Mutations in a minibinder against a cysteine-rich domain-containing protein

Target sequence: MMAVQNINTLNMYNVKKIVTTCPHCFNTLKNEYPALGGHFEVIHHSQYLQELINNGKLTVQGGEFRGKKITYHDSCYMGRANGIYEAPRDVLTALDADLVELKRCRTTGLCCGAGGAQMFKEDEKGDKRINTERAEEILETDATIVAANCPFCITMLQDGMKAKDKQDDIMVYDLSEMIVKGNNW

Starting binder sequence, 69 residues: QSRTGRALIRIVRRALKKNGFKLIPEIRLPIPPPDDDDAPMYFHAMIYKPPDDDDPIAVLVDDDDDDDQ

Modelled complex:
């Protein structure tokens, strides 16, 4: 019911292209809506930002991020499931960042629950979480900033830094936040 | 509303307005969660019409429970 109503509303406005920040929303709109007659070009916000920069519609100044050692977290949804690896990196390049790759990146990147330890639920006790394992990889680099491109990944990475008592040393930003900060917006 | 959503809204409003896009009134889209046990997620869809005859684009950002924006 909700999906059919959403499709009808979007079609009423003649929308063909949808930008989203959320991997679940991306998957739902791109992969599930077609069976209900909803046919949209679905792109992630990192791809849209790359497009705006490439077409001259968005000027990125970099600001405090120019020359900074910044690492990037590939999410399972963006990378392995959807093949989106370069758009986020192109945004970081536009900021004039010094990109430092994580040990496991791109096609070898960690999925949620795939980092050699499974995420533990609230009612289960364990010594290690996926967010802690990714945090350890980040701390093995010289980067002082880790970039991500979804709200869930940002929370996971911040929790990992906090668990390592590094929340004041390693900053976690979404790509959009870095553009806003770099442009003083 | 998330940090990602807030930042993206700021970028999109500035960049698209500067380039002649017009915002159609925002609409609200409920999207079912990945698991049946989760509450539905709500998104604001900001629909931008380009200055030429190109099709409108929807930018989905997470809903703000304390929405004064």
């Amino acid at each position: 019911m909700m999906a059919v109503q959403n499709i009808n509303t979007l079609n009423m406005y003649n929308v063909k292209k949808i930008v989203t920040t959320c991997p679940h929303c991306f998957n739902t709109l791109k992969n599930e809506y077609p069976a209900l007659g909803g046919h949209f070009e679905v792109i992630h916000h990192s791809q849209y930002l790359q497009e705006l920069i490439n077409n001259g519609k968005l000027t990125v100044q970099g600001g405090e991020f120019r020359g900074k050692k910044i690492t990037y977290h590939d999410s399972c949804y963006m990378g392995r499931a959807n093949g989106i690896y370069e758009a986020p990196r192109d945004v970081l390049t536009a900021l004039d960042a010094d990109l430092v790759e994580l040990k496991r990146c791109r096609t070898t990147g960690l999925c949620c629950g795939a980092g050699g330890a499974q995420m533990f639920k609230e009612d289960e006790k364990g010594d290690k979480r996926i967010n802690t394992e990714r945090a350890e990889e980040i701390l093995e680099t010289d980067a002082t900033i880790v970039a991500a491109n979804c709200p869930f990944c940002i929370t996971m990475l911040q929790d990992g830094m906090k668990a390592k008592d590094k929340q004041d040393d390693i900053m976690v930003y979404d790509l959009s936040e870095m553009i806003v900060k770099g442009n003083n917006w | 509303q998330s940090r990602t959503g807030r930042a993206l809204i700021r970028i999109v409003r500035r960049a698209l307005k500067k380039n002649g896009f017009k915002l159609i009134p925002e609409i609200r889209l409920p999207i079912p969660p990945p698991d049946d046990d989760d509450a539905p997620m709500y998104f604001h869809a900001m629909i931008y019409k380009p200055p030429d005859d190109d099709d409108p684009i929807a930018v989905l950002v997470d809903d703000d429970d304390d929405d004064d924006q």

In the starting complex, the binder's first helix lies against target Leu49, Leu58, Ser176 to Val180, and Trp185. Its first two strands cover a patch that includes target Asn6, Leu10, Tyr13 and His24, and its third pairs with the target strand at Lys17 to Val19. All structures and binding changes here come from prediction, not measurement. Each step mutates the running best, initially the starting binder, and is compared with it.

The first step combines Arg10Tyr, Arg14Trp, Ile27Val and Leu60Gln, and predicted affinity is about unchanged. On the helix, Tyr10 keeps target Val180 but loses Trp185, which Trp14 still touches. Val27 only grazes target Tyr13. On the third strand, Gln60 gives up packing against target Ile18, while its polar side chain allows hydrogen bonds to Thr21 and Cys22. Gains and losses may cancel, and the set is not kept.

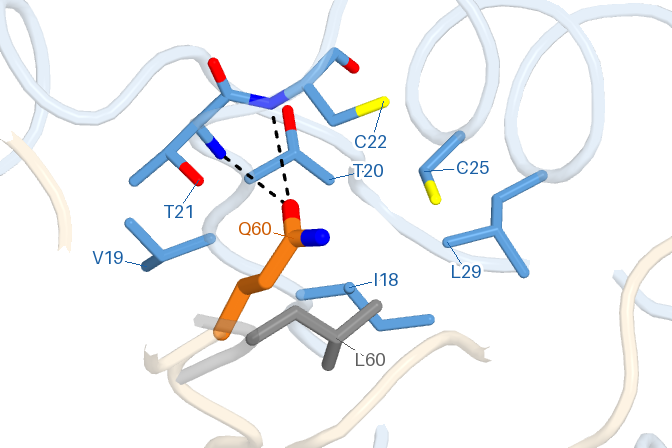
Leu60Gln beside target Ile18 to Cys22, with the old side chain gray, the new one orange and target residues blue. Only one of the repeated predictions is pictured each time, with dashes for its possible hydrogen bonds; only those that persist from model to model count as bonds in the text.

Val59Ile, on the third strand, makes no appreciable difference to the calculation and is not kept. Both residues are beta-branched, suit a strand and pack against target Val19. The extra carbon finds no new partner.

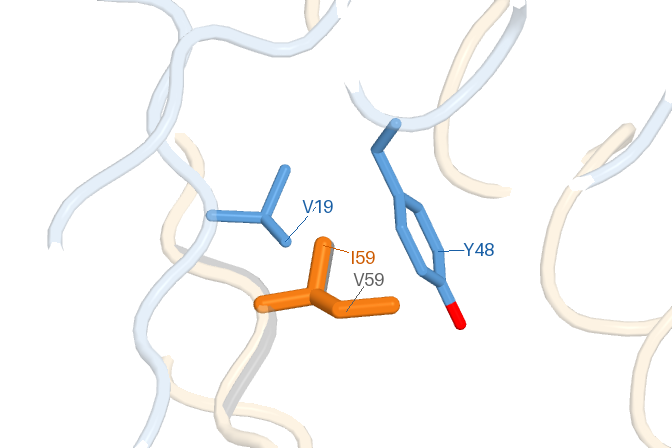
Val59Ile with target Val19 and Tyr48.

With Asp55Glu, in the loop before that strand, predicted affinity holds level. Either acid rests against target Lys16, so lengthening the side chain at the same charge appears to add little. Asp55 stays.

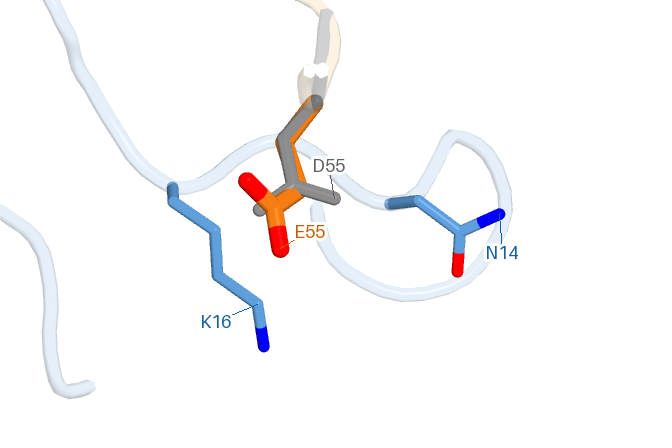
Asp55Glu with target Asn14 and Lys16.

Pro30Phe, on the first strand, is neither favored nor disfavored by the calculation. Like proline, phenylalanine touches target Met2 and hydrogen bonds to Asn6 through its backbone, an interaction that needs no particular side chain. It is not adopted.

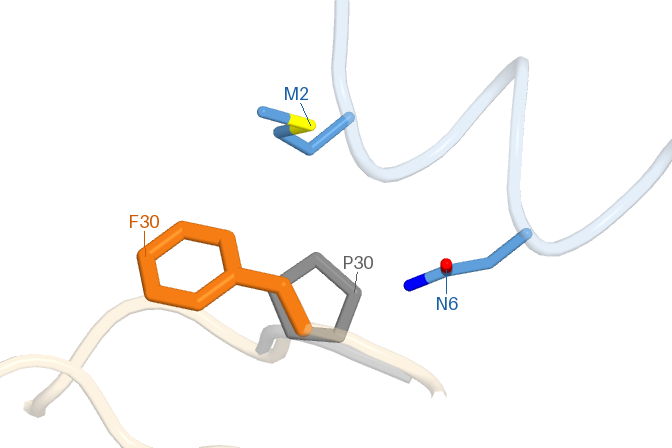
Pro30Phe with target Met2 and Asn6.

Phe43Tyr, on the second strand, is expected to bind about as well as the running best. The ring stays against target Cys25 but leaves Cys22, and the added hydroxyl makes no hydrogen bond to the target. Phe43 remains.

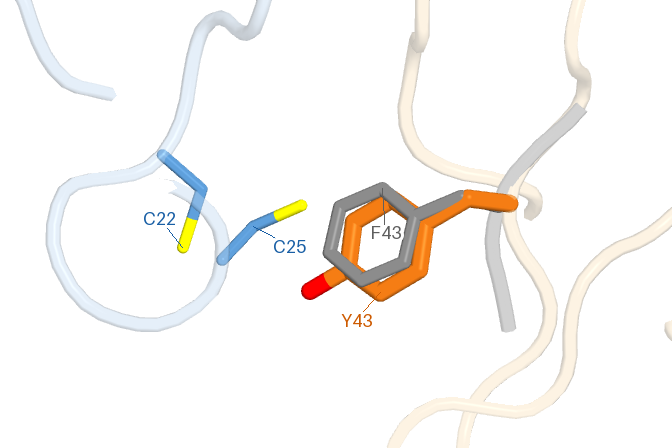
Phe43Tyr with target Cys22 and Cys25.

Ser2Pro, Leu29Phe, Pro34Val and Ala58Asn together cause a large decrease in predicted affinity and are discarded. The binder shifts on the target. Ala58 had packed against target Val15 and made backbone hydrogen bonds to Lys17 and Val19, whereas Asn58 hardly reaches Lys17. Positions 2, 29 and 34 lose their packing on target Pro151, Leu10 and His24, respectively, and binder Arg3 loses its salt bridge to target Glu177. Disrupted strand pairing is a plausible cause, but no single mutation can be blamed.

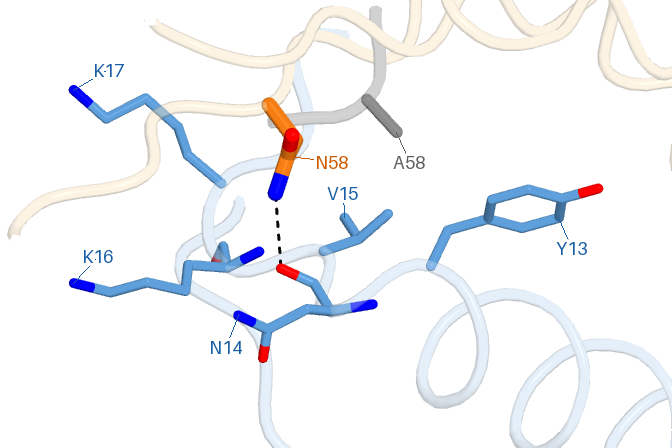
Ala58Asn with target Tyr13 to Lys17, the old binder laid onto the new pose.

Ala15Ser, on the helix, leaves predicted affinity essentially where it was. Alanine's packing against target Leu58 gives way to a hydrogen bond from serine to the backbone of target Lys57. The exchange seems an even one, and Ala15 is retained.

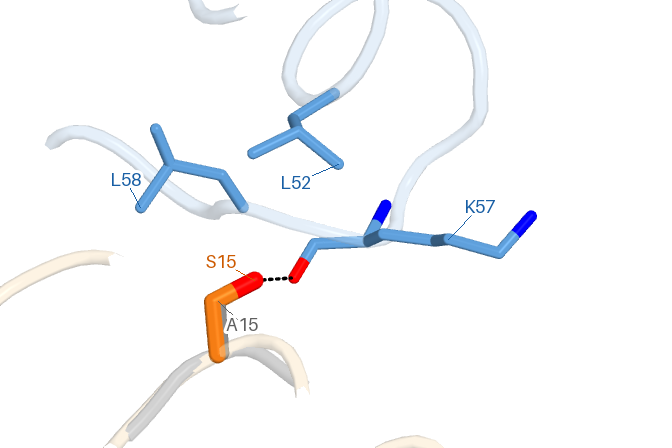
Ala15Ser with target Leu52, Lys57 and Leu58.

The calculation is indifferent to Arg14Val, also on the helix. Valine packs against target Trp185 as arginine did, which suggests that this contact needs neither length nor positive charge. The running best is unchanged.

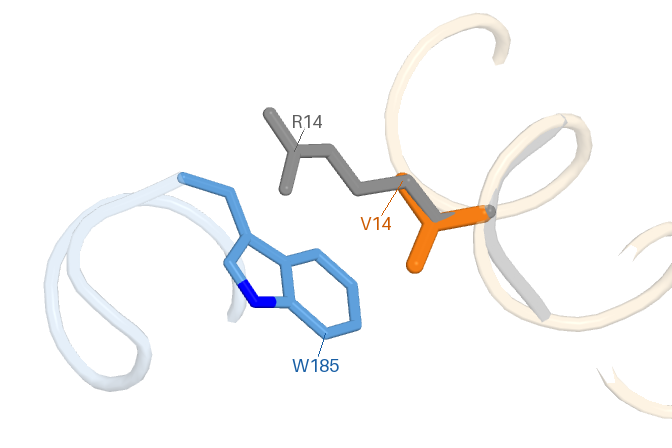
Arg14Val with target Trp185.

The combination of Leu16Tyr, Ile24Val, Pro34His and Ile47Phe is expected to be a weaker binder and is dropped. Tyr16 on the helix gains a hydrogen bond to target Tyr48, Phe47 on the second strand extends its packing to target Leu10, and His34 keeps target His24. However, binder positions 24 and 27 leave target Tyr13, Ala15 leaves target Leu58, and Arg10 loses its hydrogen bond to target Trp185. The larger rings may reach new partners by displacing their neighbors, though their effects are not separated.

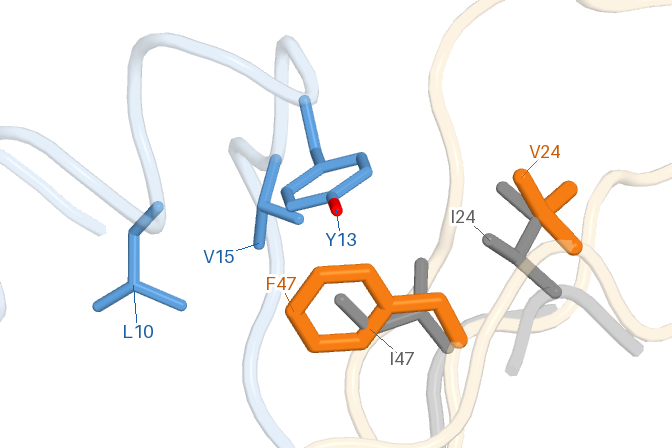
Ile47Phe and Ile24Val with target Leu10, Tyr13 and Val15.

Predicted affinity decreases when Ala7His, Arg10Trp, Ile11Leu and Arg14Leu are made together on the helix, so none is kept. His7 and Leu14 preserve the earlier contacts, and Trp10 packs against the same residues as arginine without its hydrogen bond. Leu11 remains among target Leu49, Ile179, Val180 and Trp185 but misses Leu58. Since positions 10 and 14 accept other substitutions, bulk at 7 or altered branching at 11 is the likelier cause, although neither is tested alone.

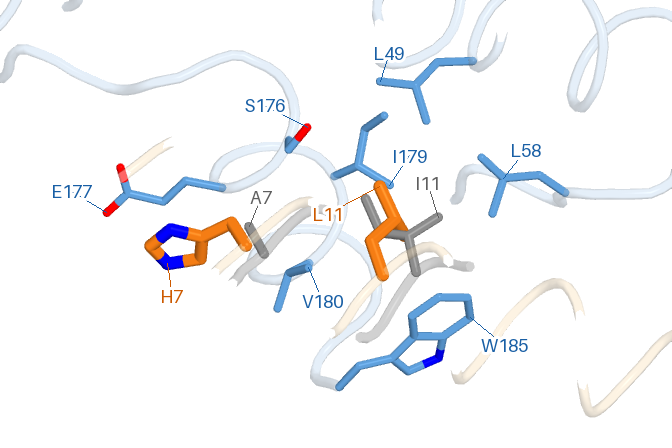
Ile11Leu and Ala7His with target Leu49, Leu58, Ser176, Glu177, Ile179, Val180 and Trp185.

Arg3Glu, Ala15Arg, Phe21Leu and Pro33Gln are disfavored by the calculation as a set and are not carried forward. Arg3, near the start of the helix, had formed a salt bridge with target Glu177 and hydrogen bonds to Gln158 and the Val172 backbone. Glu3 loses these and places like charges together, a likely contributor to the outcome. Arg15 gains a hydrogen bond to target Tyr48 but leaves Leu58. In the loops, Leu21 loses target Lys57 and Gln33 makes no lasting contact.

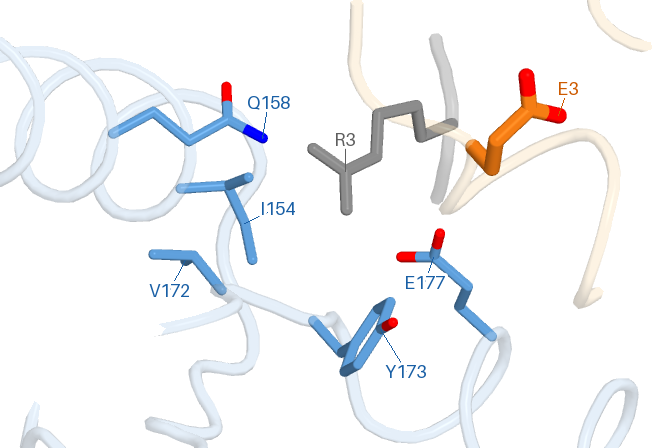
Arg3Glu with target Gln158, Val172 and Glu177.

Arg10Lys has little effect on predicted affinity and is not kept. Lysine still packs against target Val180 but loses both the packing and the hydrogen bond to Trp185. As with Tyr10 earlier, those interactions appear dispensable.

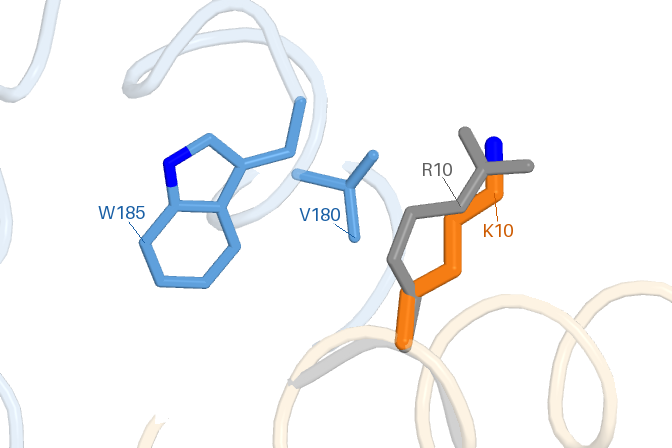
Arg10Lys with target Val180 and Trp185.

For Arg14Asn, the expected binding strength is again much the same, and arginine stays. Even this short polar residue touches target Trp185, consistent with a permissive position at the edge of the helix interface.

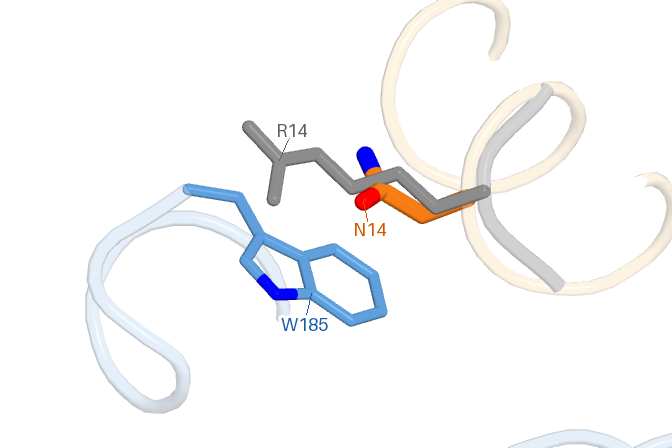
Arg14Asn with target Trp185.

Pro25Ala, on the first strand, increases predicted affinity and becomes the running best. Proline had no consistent target contact, whereas alanine packs against target Tyr13. Elsewhere, binder Pro56 gains a backbone hydrogen bond to target Lys16. Pro25 also reached Tyr13 in several earlier variants that did not improve, so that contact is probably not the whole explanation. Replacing proline restores a backbone NH and frees the backbone angles, which may let the sheet settle better.

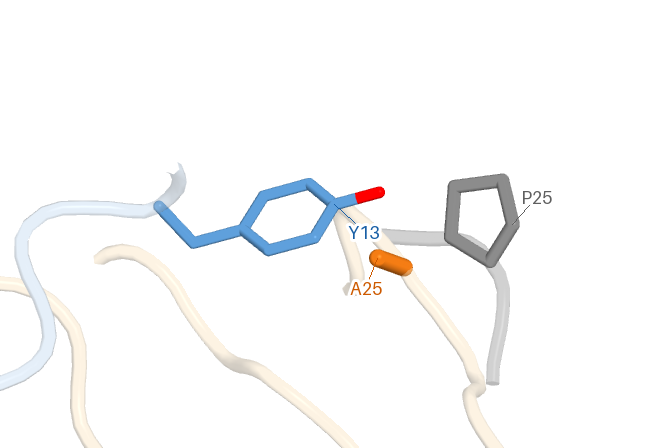
Pro25Ala with target Tyr13.

Adding Ala15Lys, Ile24Met, Met41Leu and Leu60Tyr gives what is expected to be a far weaker binder, and the set is dropped. Lys15 keeps target Leu58 and adds Trp185, while Tyr60 preserves its strand pairing and spreads onto target Thr20, Cys25 and Leu29. Met24, like isoleucine, only brushes target Tyr13. Leu41 largely withdraws from target His24, and binder Phe21 and Val59 lose target Lys57 and Val19, respectively. Crowding is possible, but the contacts do not clearly explain so large a decrease.

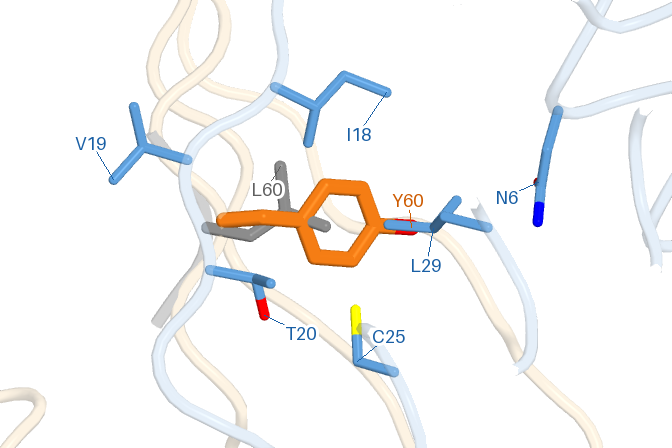
Leu60Tyr with target Ile18, Val19, Thr20, Cys25 and Leu29.

Leu29His, on the binder's first strand, is disfavored by the calculation, so leucine stays. Histidine trades packing against target Asn6 and Leu10 for a hydrogen bond to Asn6. Next to it, Pro30 loses target Met2 and its own backbone bond to Asn6, and Ile31 leaves target Cys25. Phenylalanine here also lost Leu10, suggesting that an aliphatic side chain fits this spot better than a flat ring, polar or not.

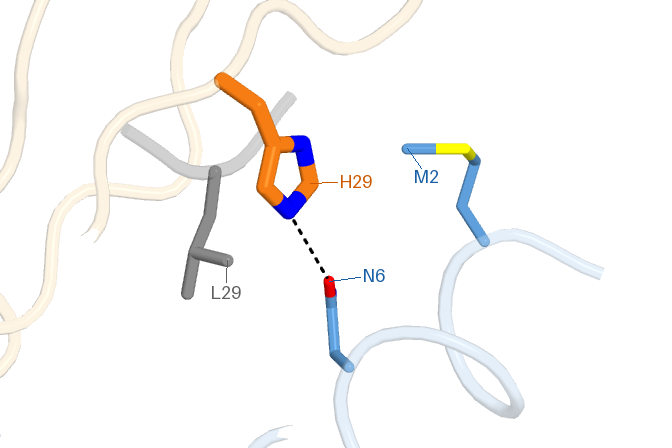
Leu29His with target Met2 and Asn6, the old binder laid onto the new pose.

With Pro30Thr, Pro33Gly, Tyr48Trp and Pro56Ala, predicted affinity increases, and this variant becomes the running best. Thr30 keeps proline's contacts, Gly33 still only skims target His24, and position 48 has no persistent target contact before or after. At the start of the third strand, Ala56 keeps the backbone hydrogen bond to target Lys16, adds one to Asn14 and packs against Val15. Binder Asp54 and Asp55 also gain hydrogen bonds to target Asn14, while Ile57 loses target Val19 and Tyr48. The backbone NH freed at position 56 may extend the strand pairing, but the gain belongs to the set as a whole.

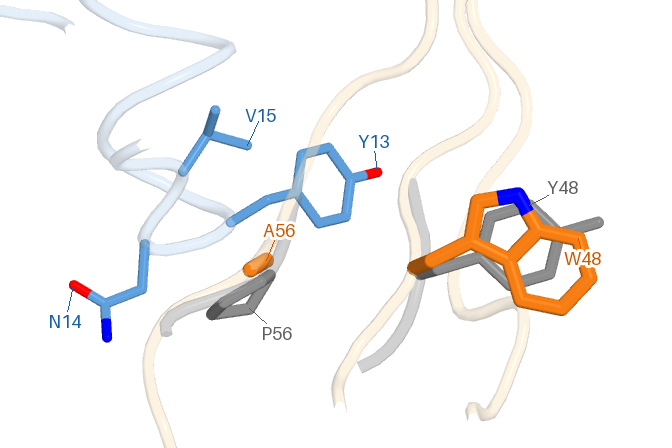
Pro56Ala and Tyr48Trp with target Tyr13, Asn14 and Val15.

The best design overall carries Pro25Ala, Pro30Thr, Pro33Gly, Tyr48Trp and Pro56Ala. Its interface is confidently modelled, and it is expected to be a far stronger binder than the starting design.

Final binder sequence: QSRTGRALIRIVRRALKKNGFKLIAEIRLTIPGPDDDDAPMYFHAMIWKPPDDDDAIAVLVDDDDDDDQ

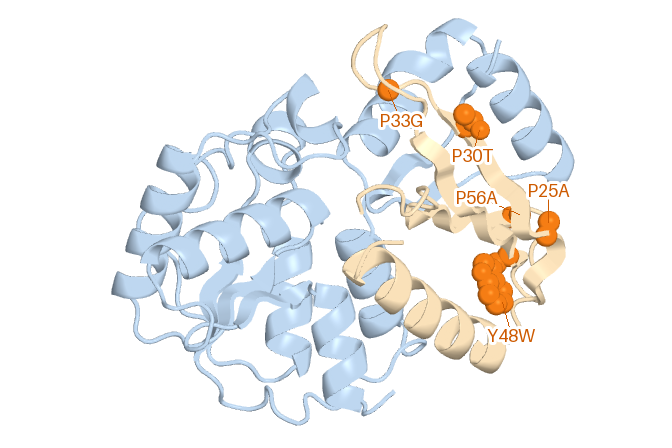
The final complex, with the target pale blue, the binder pale orange and side chains that differ from the start as orange spheres.

For this target, the predictions favor a helix that offers Arg3 to target Glu177 and Gln158, Thr4 to target Asp174, a small residue at 7, and Ile11 to the hydrophobic pocket around target Leu49, Leu58 and Ile179. Binder positions 10 and 14 tolerate varied side chains, and 15 accepts alanine or serine. On the sheet, the predictions favor aliphatic Leu29 against target Leu10, alanine at 25 beside target Tyr13, and nonpolar Met41 and Phe43 over target His24 and Cys25. They also favor backbone pairing from binder positions 56 to 60 along target Asn14 to Val19, with alanine at 56 and 58.

The calculations argue against a ring at binder position 29. Less firmly, because these mutations came in groups, they argue against an acid at 3, asparagine at 58, and added bulk at 7, 15, 47 or 60. Both predicted gains replace strand prolines, although doing so at 30 alone has little effect, and new side-chain contacts do not by themselves bring stronger predicted binding.